Target, a rubrerythrin diiron-binding domain-containing protein from Clostridium: MDNLKAEVRKSFRTEMFAFGLYTVLGKQYKNFKPNFGEHLQEAGKQEHMHGRIFKHFYQKQYNIELKEEKVCIAVGKCVGHMLRPMPLNKKLKMISDNEAKVSVEIEKKIAEGGNKDYIKALKRILPDEIAHSKIYSEAFEAK

Starting design, a 65-residue minibinder: SLFANAVANLDPDNPEDKEAVELVKAFSKDDQKEFDELVKNFPKDPDKVFDLVKEALKRMKKKKQ

Predicted complex (target, then binder):
């Protein structure tokens, strides 16, 4: 029980961070390839929606308001600016690898079962996280 | 340093950068060093970054009061 509460809050914070990060990267790399910047910003919007899903679950399940949304988004934006000199291929590889790790953990949690509403949320989120894990290969290895 | 890159690339007059500018201003020298280490290899555990930021913003908020 205590582990799920902390896990959901961490997931919420991480998704809001990812929204901020993808937003900044999408602007920085607007001209890298046709629609690439828009693709990153769309991935960011999906992360924002995931964060809102975790926020809703947390507040309903524990009757506690999560107020950290704006600060977590700001952290993501700050990291995006801090990493500007890092080559795109390197940082996109790191991001996609992290998204792949997250996808594997979500699959594991779904298979383990537990709180029905939480599992439903994970099933909704999983396809988007898998798609995000492929952004590097689509940008640098697809052809 | 990575922190210096954030300072160089943020526009304090751009409303989209407002929260990030406030975050950057809240950091002490020790916070900056710790943040650089956490981001240096891309944050594998973003909770440590969030905790550092949360404490820095609390300190800044107390200073304003």
């Amino acid at each position: 029980m205590d582990n799920l509460k902390a896990e959901v809050r961490k997931s919420f914070r991480t998704e809001m961070f990812a929204f901020g990060l993808y937003t900044v990267l999408g602007k920085q790399y607007k001209n890298f390839k046709p629609n690439f910047g828009e693709h990153l910003q769309e991935a960011g919007k999906q992360e924002h929606m995931h964060g809102r899903i975790f926020k809703h679950f947390y507040q309903k399940q524990y009757n506690i308001e999560l107020k950290e949304e704006k600060v977590c988004i700001a952290v993501g934006k700050c990291v995006g600016h801090m990493l500007r000199p890092m080559p795109l291929n390197k940082k996109l590889k790191m991001i996609s690898d992290n998204e792949a790790k997250v996808s594997v953990e979500i699959e594991k949690k779904i298979a383990e079962g537990g709180n029905k509403d939480y599992i439903k949320a994970l099933k909704r989120i999983l396809p988007d996280e898998i798609a995000h894990s492929k952004i590097y290969s689509e940008a640098f290895e697809a052809k | 340093s990575l922190f210096a890159n954030a300072v160089a690339n943020l526009d304090p007059d751009n409303p989209e950068d407002k929260e990030a500018v406030e975050l950057v201003k809240a950091f002490s020298k020790d916070d900056q060093k710790e943040f650089d280490e956490l981001v240096k290899n891309f944050p594998k555990d973003p909770d440590k970054v969030f905790d550092l930021v949360k404490e820095a913003l609390k300190r800044m908020k107390k200073k304003k009061q």

The site is mostly helical. Target residues V75, C78, V79, M82 and L83 form a nonpolar surface that extends to F17, L21, M94 and I95, with charged residues such as R9, K10, R13 and E68 at its edge. All four binder helices take part in the interface.

Every structure and binding outcome here is computed, and none has been measured. Each round mutates the parent, meaning the best design so far.

## Round 1: V24W

Problem: What happens when V24W puts tryptophan in the binder's second helix?

Solution: The variant underperforms in silico. Binder V24 only grazes target C78, and the mutant cannot be placed reliably on the target. Tryptophan may be too bulky here, though no dependable structure confirms that.

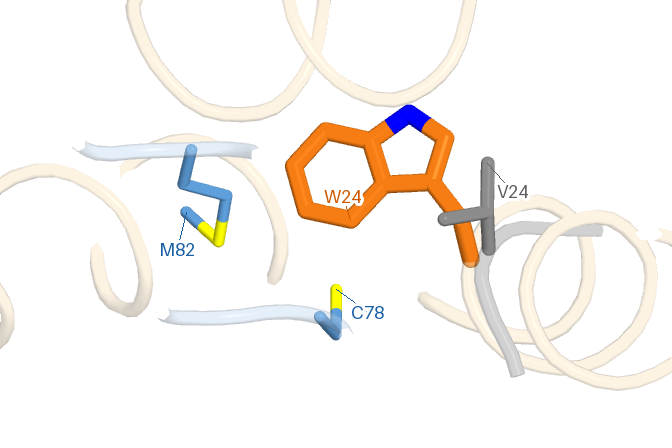
V24W is overlaid on the parent's pose, with the old side chain gray, the new one orange, and target C78 and M82 blue. Each close-up shows one of several predicted models, with close polar atoms joined by dashes; the discussion ignores those that don't recur across predictions.

## Round 2: A6V, E16Q, D45Q

Problem: How does the binder fare with A6V in helix 1, E16Q in helix 2 and D45Q in a loop?

Solution: The result is a predicted loss. In the parent, A6 rests against target M82, E16 forms a salt bridge with target K27, and D45 brushes target K10. The variant's placement is uncertain. Removing two negative charges near lysines could cost attraction, but that cannot be separated from the valine's effect.

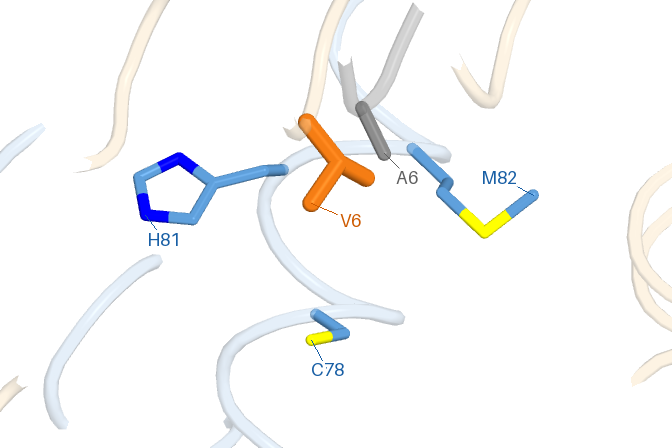
A6V is shown with target C78, H81 and M82.

## Round 3: N5H, N9K, F35I

Problem: What follows from combining N5H and N9K in helix 1 with F35I in helix 3?

Solution: The modelled interaction gets weaker. Binder N5 originally hydrogen-bonds to the backbone of target M82, N9 lies against target H81, and F35 covers target C78 and M82. No trustworthy arrangement emerges for the variant, and any of the three mutations could be responsible.

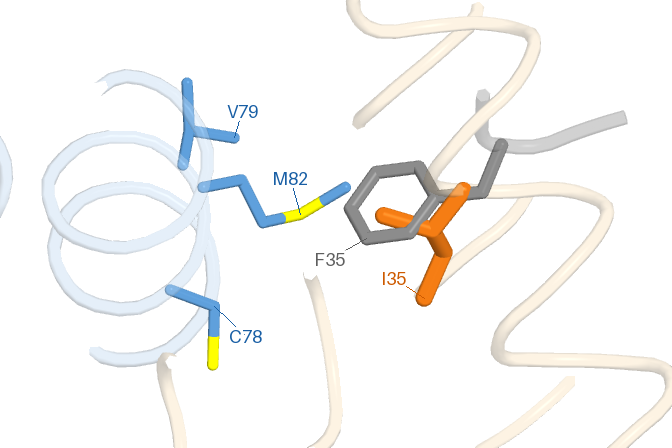
F35I appears beside target C78, V79 and M82.

## Round 4: A6L, E19T, K54E

Problem: What do A6L in helix 1, E19T in helix 2 and K54E in helix 4 do together?

Solution: They bring a predicted gain, and this variant becomes the parent. Binder L6 reaches target C78 and H81 as well as M82. Binder T19 settles against target V71 and A74, where glutamate hardly met A74.

Binder K54 pairs with target E68 but sits near the like-charged R9, whereas E54 bridges to both target R9 and R13. Fuller packing and better charge matching probably outweigh lost contacts, such as binder L10 with target H81, although no single mutation can take the credit.

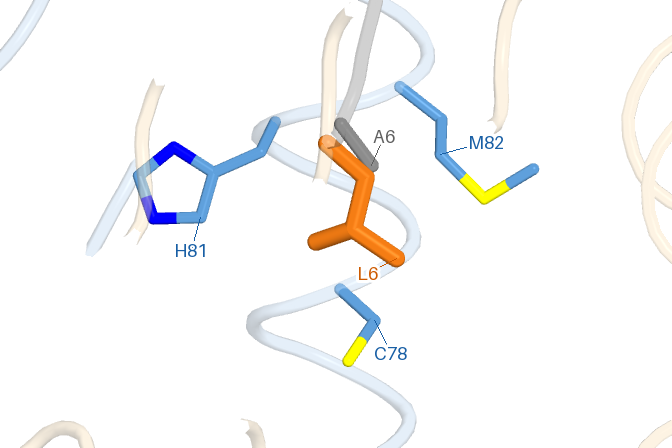
A6L is drawn with target C78, H81 and M82.

## Round 5: N9L, D47S, V49T

Problem: How does the new parent respond to N9L in helix 1, plus D47S and V49T in helix 4?

Solution: Predicted binding is about the same. The binder gives up the hydrogen bond from N9 to target R84 and the salt bridge from D47 to target K10, while position 49 still only skims target V75. Those polar links may be dispensable, perhaps because water can replace them.

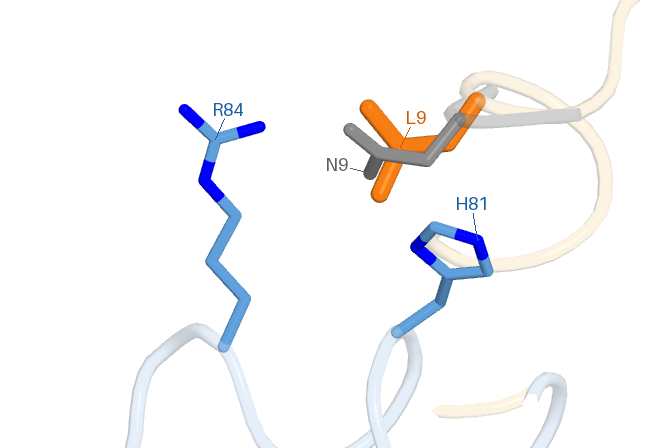
N9L is shown near target H81 and R84.

## Round 6: K29P, F35M

Problem: What is the effect of K29P and F35M, both in helix 3?

Solution: The pair outperforms the parent in silico and is carried forward. Binder position 29 makes no lasting target contact either way. Binder M35 keeps phenylalanine's contact with target M82 but loses C78 and V79. Elsewhere, binder F3 gains target M82 and binder L23 gains target A74, while some other contacts disappear. Flexible methionine or backbone-restricting proline might let the helices settle differently, but the contacts give no clear explanation.

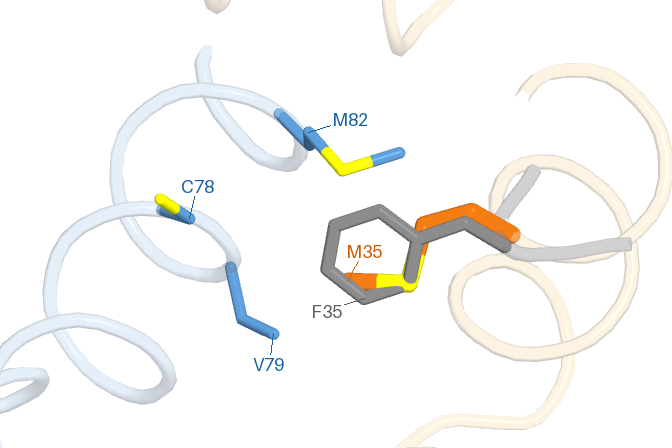
F35M appears with target C78, V79 and M82.

## Round 7: L2P

Problem: Does L2P, at the start of helix 1, make a difference?

Solution: The modelled interaction holds steady, and the parent stays. Proline keeps leucine's contact with target M82 but not with P85. It is often tolerated in a helix's first turn, where its missing backbone hydrogen is not needed, and that may apply here.

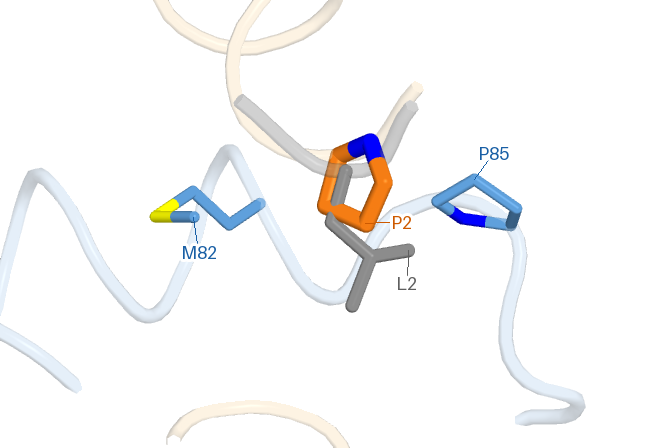
L2P is drawn beside target M82 and P85.

## Round 8: L2V, E54S

Problem: What comes of pairing L2V in helix 1 with E54S in helix 4?

Solution: A large predicted loss follows. Binder V2 retains target M82 and loses P85, much as proline does. Binder S54 has no stable target contact, so the bridges to target R9 and R13 vanish, although binder D51 picks up R13. Losing glutamate is the likelier cause, but neither mutation is tested alone.

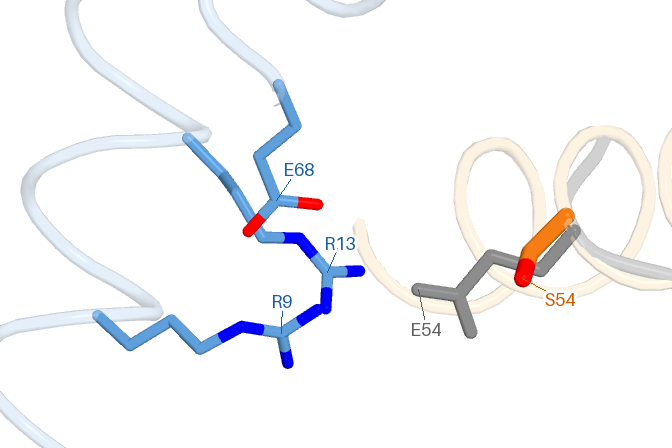
E54S is shown with target R9, R13 and E68.

## Round 9: N41D

Problem: What does N41D do in the loop between helices 3 and 4?

Solution: The modelled interaction gets stronger, so D41 joins the parent. Asparagine has no persistent target contact, and aspartate only brushes target M86 and M94. Nearby contacts shift: binder P43, K44 and V49 meet target V79, M94 and V75, respectively, while binder F42 leaves target F17 and V79. The benefit may therefore be indirect, arising from how the loop sits.

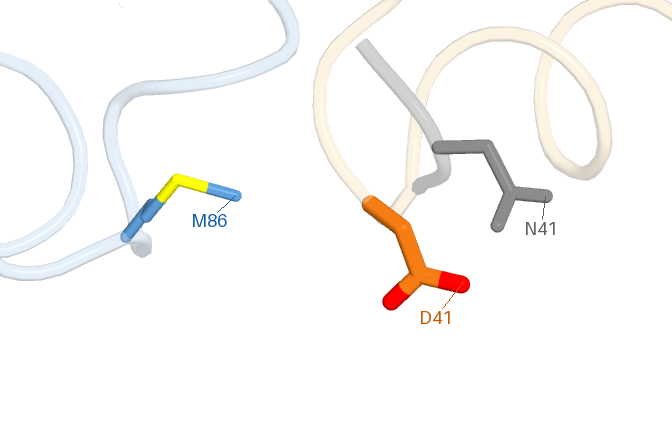
N41D appears near target M86.

## Round 10: N14D

Problem: How does the same substitution fare as N14D, between helices 1 and 2?

Solution: There is no appreciable predicted change, and the parent is retained. Neither side chain holds a contact with the target, so the added charge apparently has no partner there.

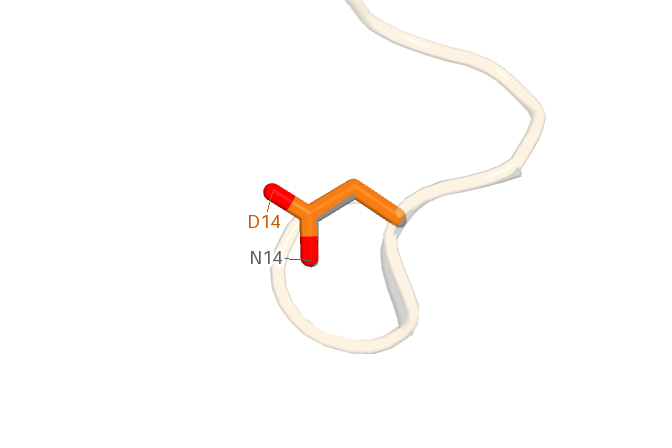
N14D is shown with no target residue close enough to draw.

## Round 11: M35H

Problem: What happens when M35H places histidine in helix 3?

Solution: The variant underperforms in silico by a wide margin. Binder M35 lies against target M82, whereas the histidine variant has no reliable docked position. Since phenylalanine and methionine are both accommodated here, a plausible inference is that a polar ring suits this greasy patch poorly.

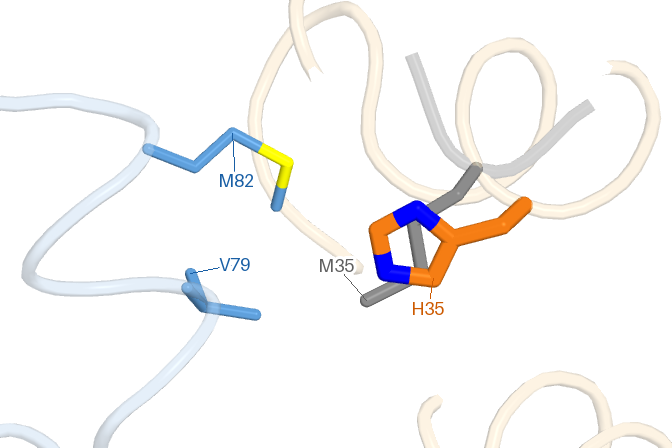
M35H is drawn with target V79 and M82.

## Round 12: N9Q, L57I

Problem: Where do N9Q in helix 1 and L57I in helix 4 leave the design?

Solution: It is about level in silico, and neither mutation is kept. Binder Q9 preserves the hydrogen bond to target R84 and adds bonds to the side chain and backbone of target H81. Binder I57 loses leucine's faint contact with target V71. Extra hydrogen bonds need not improve predicted binding, possibly because they replace bonds to water.

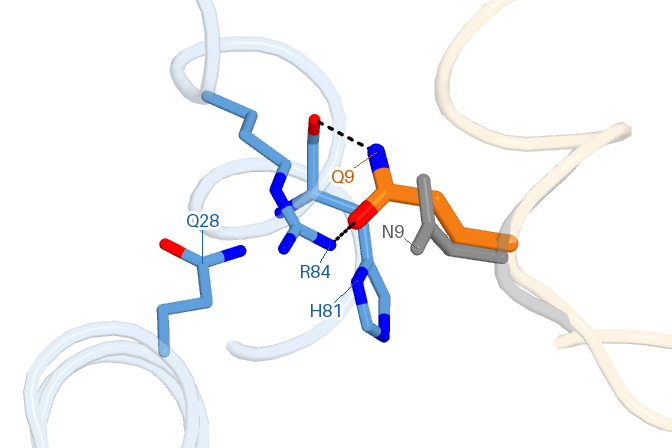
N9Q appears with target Q28, H81 and R84.

## Round 13: P46L

Problem: What does P46L change at the start of helix 4?

Solution: Predicted binding hardly moves, so proline stays. Leucine keeps target F17 and adds T14, but other contacts go, including binder F42 with target L21 and binder K44 with target M94. These changes may cancel out.

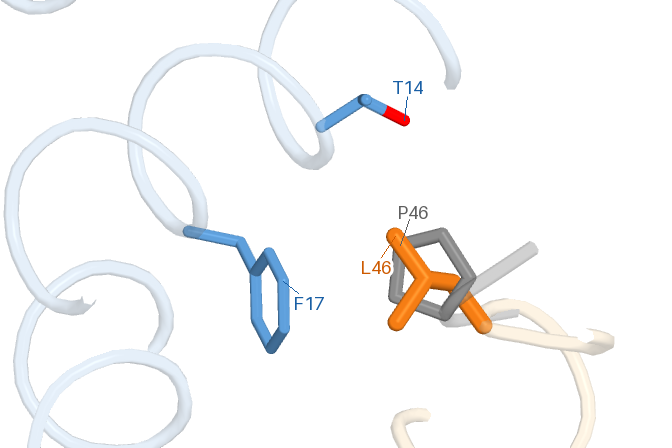
P46L is shown beside target T14 and F17.

## Round 14: T19Y

Problem: How does helix 2 respond to T19Y?

Solution: The modelled interaction weakens. Threonine nestles against target V71 and A74, while tyrosine contacts target K70 instead. The large ring seems unable to use the spot that a compact side chain fills.

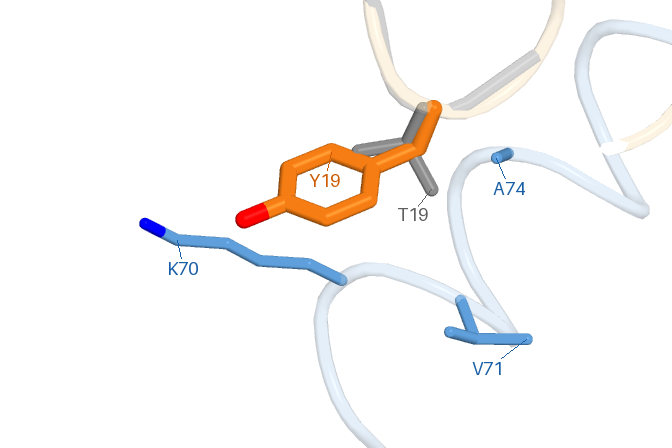
T19Y is drawn with target K70, V71 and A74.

## Round 15: L2W

Problem: What results when L2W puts an aromatic ring at the start of helix 1?

Solution: This is a predicted loss. Tryptophan reaches beyond target M82 to P85 and M86, yet the binder's loop contacts shift: P43 loses target V79, K44 loses target M94, and D45 loses its salt bridge to target K10. The extra local packing may come at the expense of fit elsewhere.

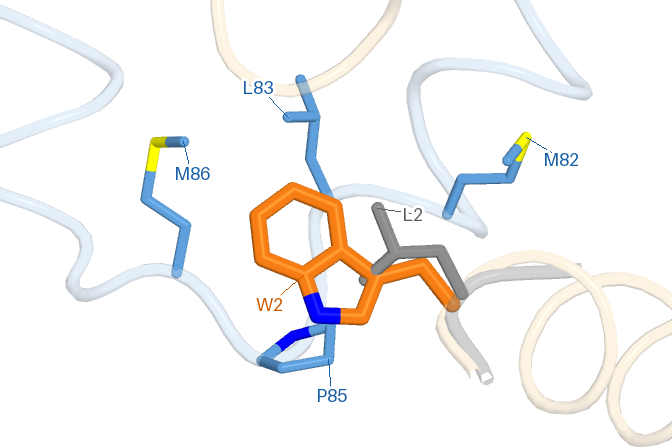
L2W appears with target M82, L83, P85 and M86.

## Round 16: L2N

Problem: What about L2N, a small polar residue at the same position?

Solution: It underperforms in silico. Asparagine still meets target M82, but the same loop contacts disappear as with tryptophan. Taken with the tolerated proline, this suggests that binder position 2 prefers a nonpolar side chain of modest size.

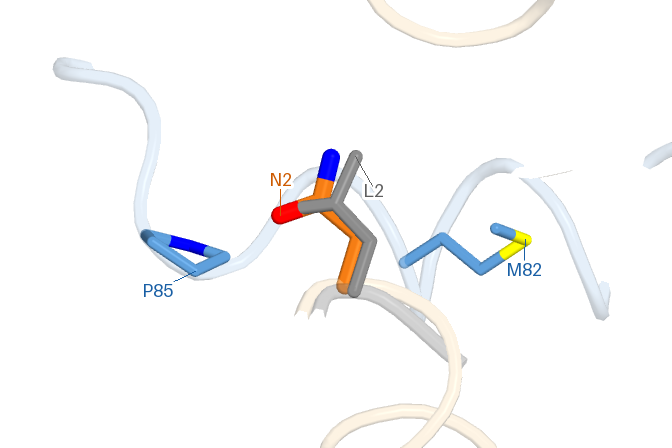
L2N is shown near target M82 and P85.

## Round 17: A20M

Problem: What happens when A20M lengthens a side chain in helix 2?

Solution: The mutation gives a predicted gain and is kept. Alanine scarcely reaches target A74 and C78, whereas methionine lies along target A74, K77, C78 and H81. Its flexible, nonpolar chain probably fills unused space, outweighing the lost contact between binder V49 and target V75.

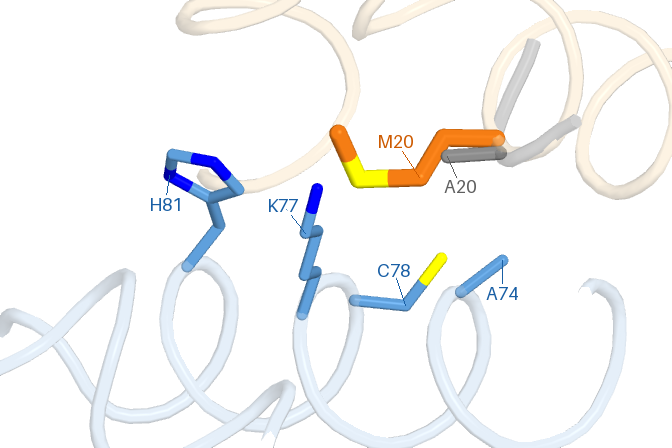
A20M is drawn with target A74, K77, C78 and H81.

## What the target wants

The best design carries A6L, E19T, A20M, K29P, F35M, N41D and K54E, and it far outperforms the start in silico.

Final sequence: SLFANLVANLDPDNPEDKTMVELVKAFSPDDQKEMDELVKDFPKDPDKVFDLVEEALKRMKKKKQ

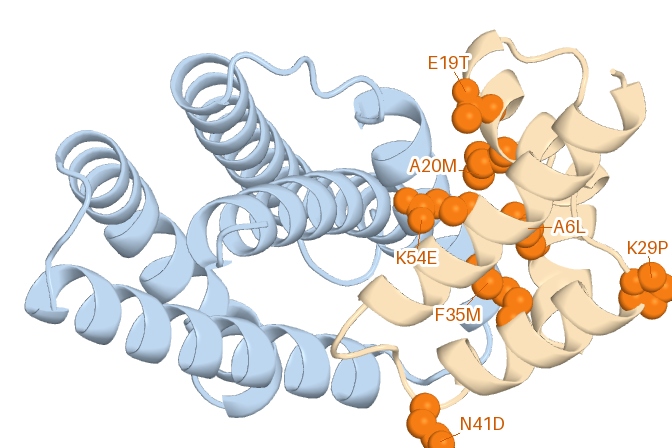
The final complex shows the target in pale blue and the binder in pale orange, with side chains that differ from the start as orange spheres.

The predictions favor nonpolar coverage of the target helix from A74 to L83, supplied by binder L2, F3, L6, M20, L23, M35 and V39. Binder F42 and F50 extend that coverage toward target M94 and F17, respectively, though neither is tested by mutation. Methionine at binder position 20 and aspartate at loop position 41 each have support from a single mutation. Glutamate at binder position 54, facing target R9 and R13, also appears favored, with evidence only from combined mutations.

The models prefer a modest nonpolar residue at binder position 2, a compact one at 19 and a hydrophobic one at 35. They show no clear reward for extra hydrogen bonds at 9. They argue against bulky aromatics at 2, 19 and 24, asparagine at 2, histidine at 35 and, probably, removing the negative charge at 54.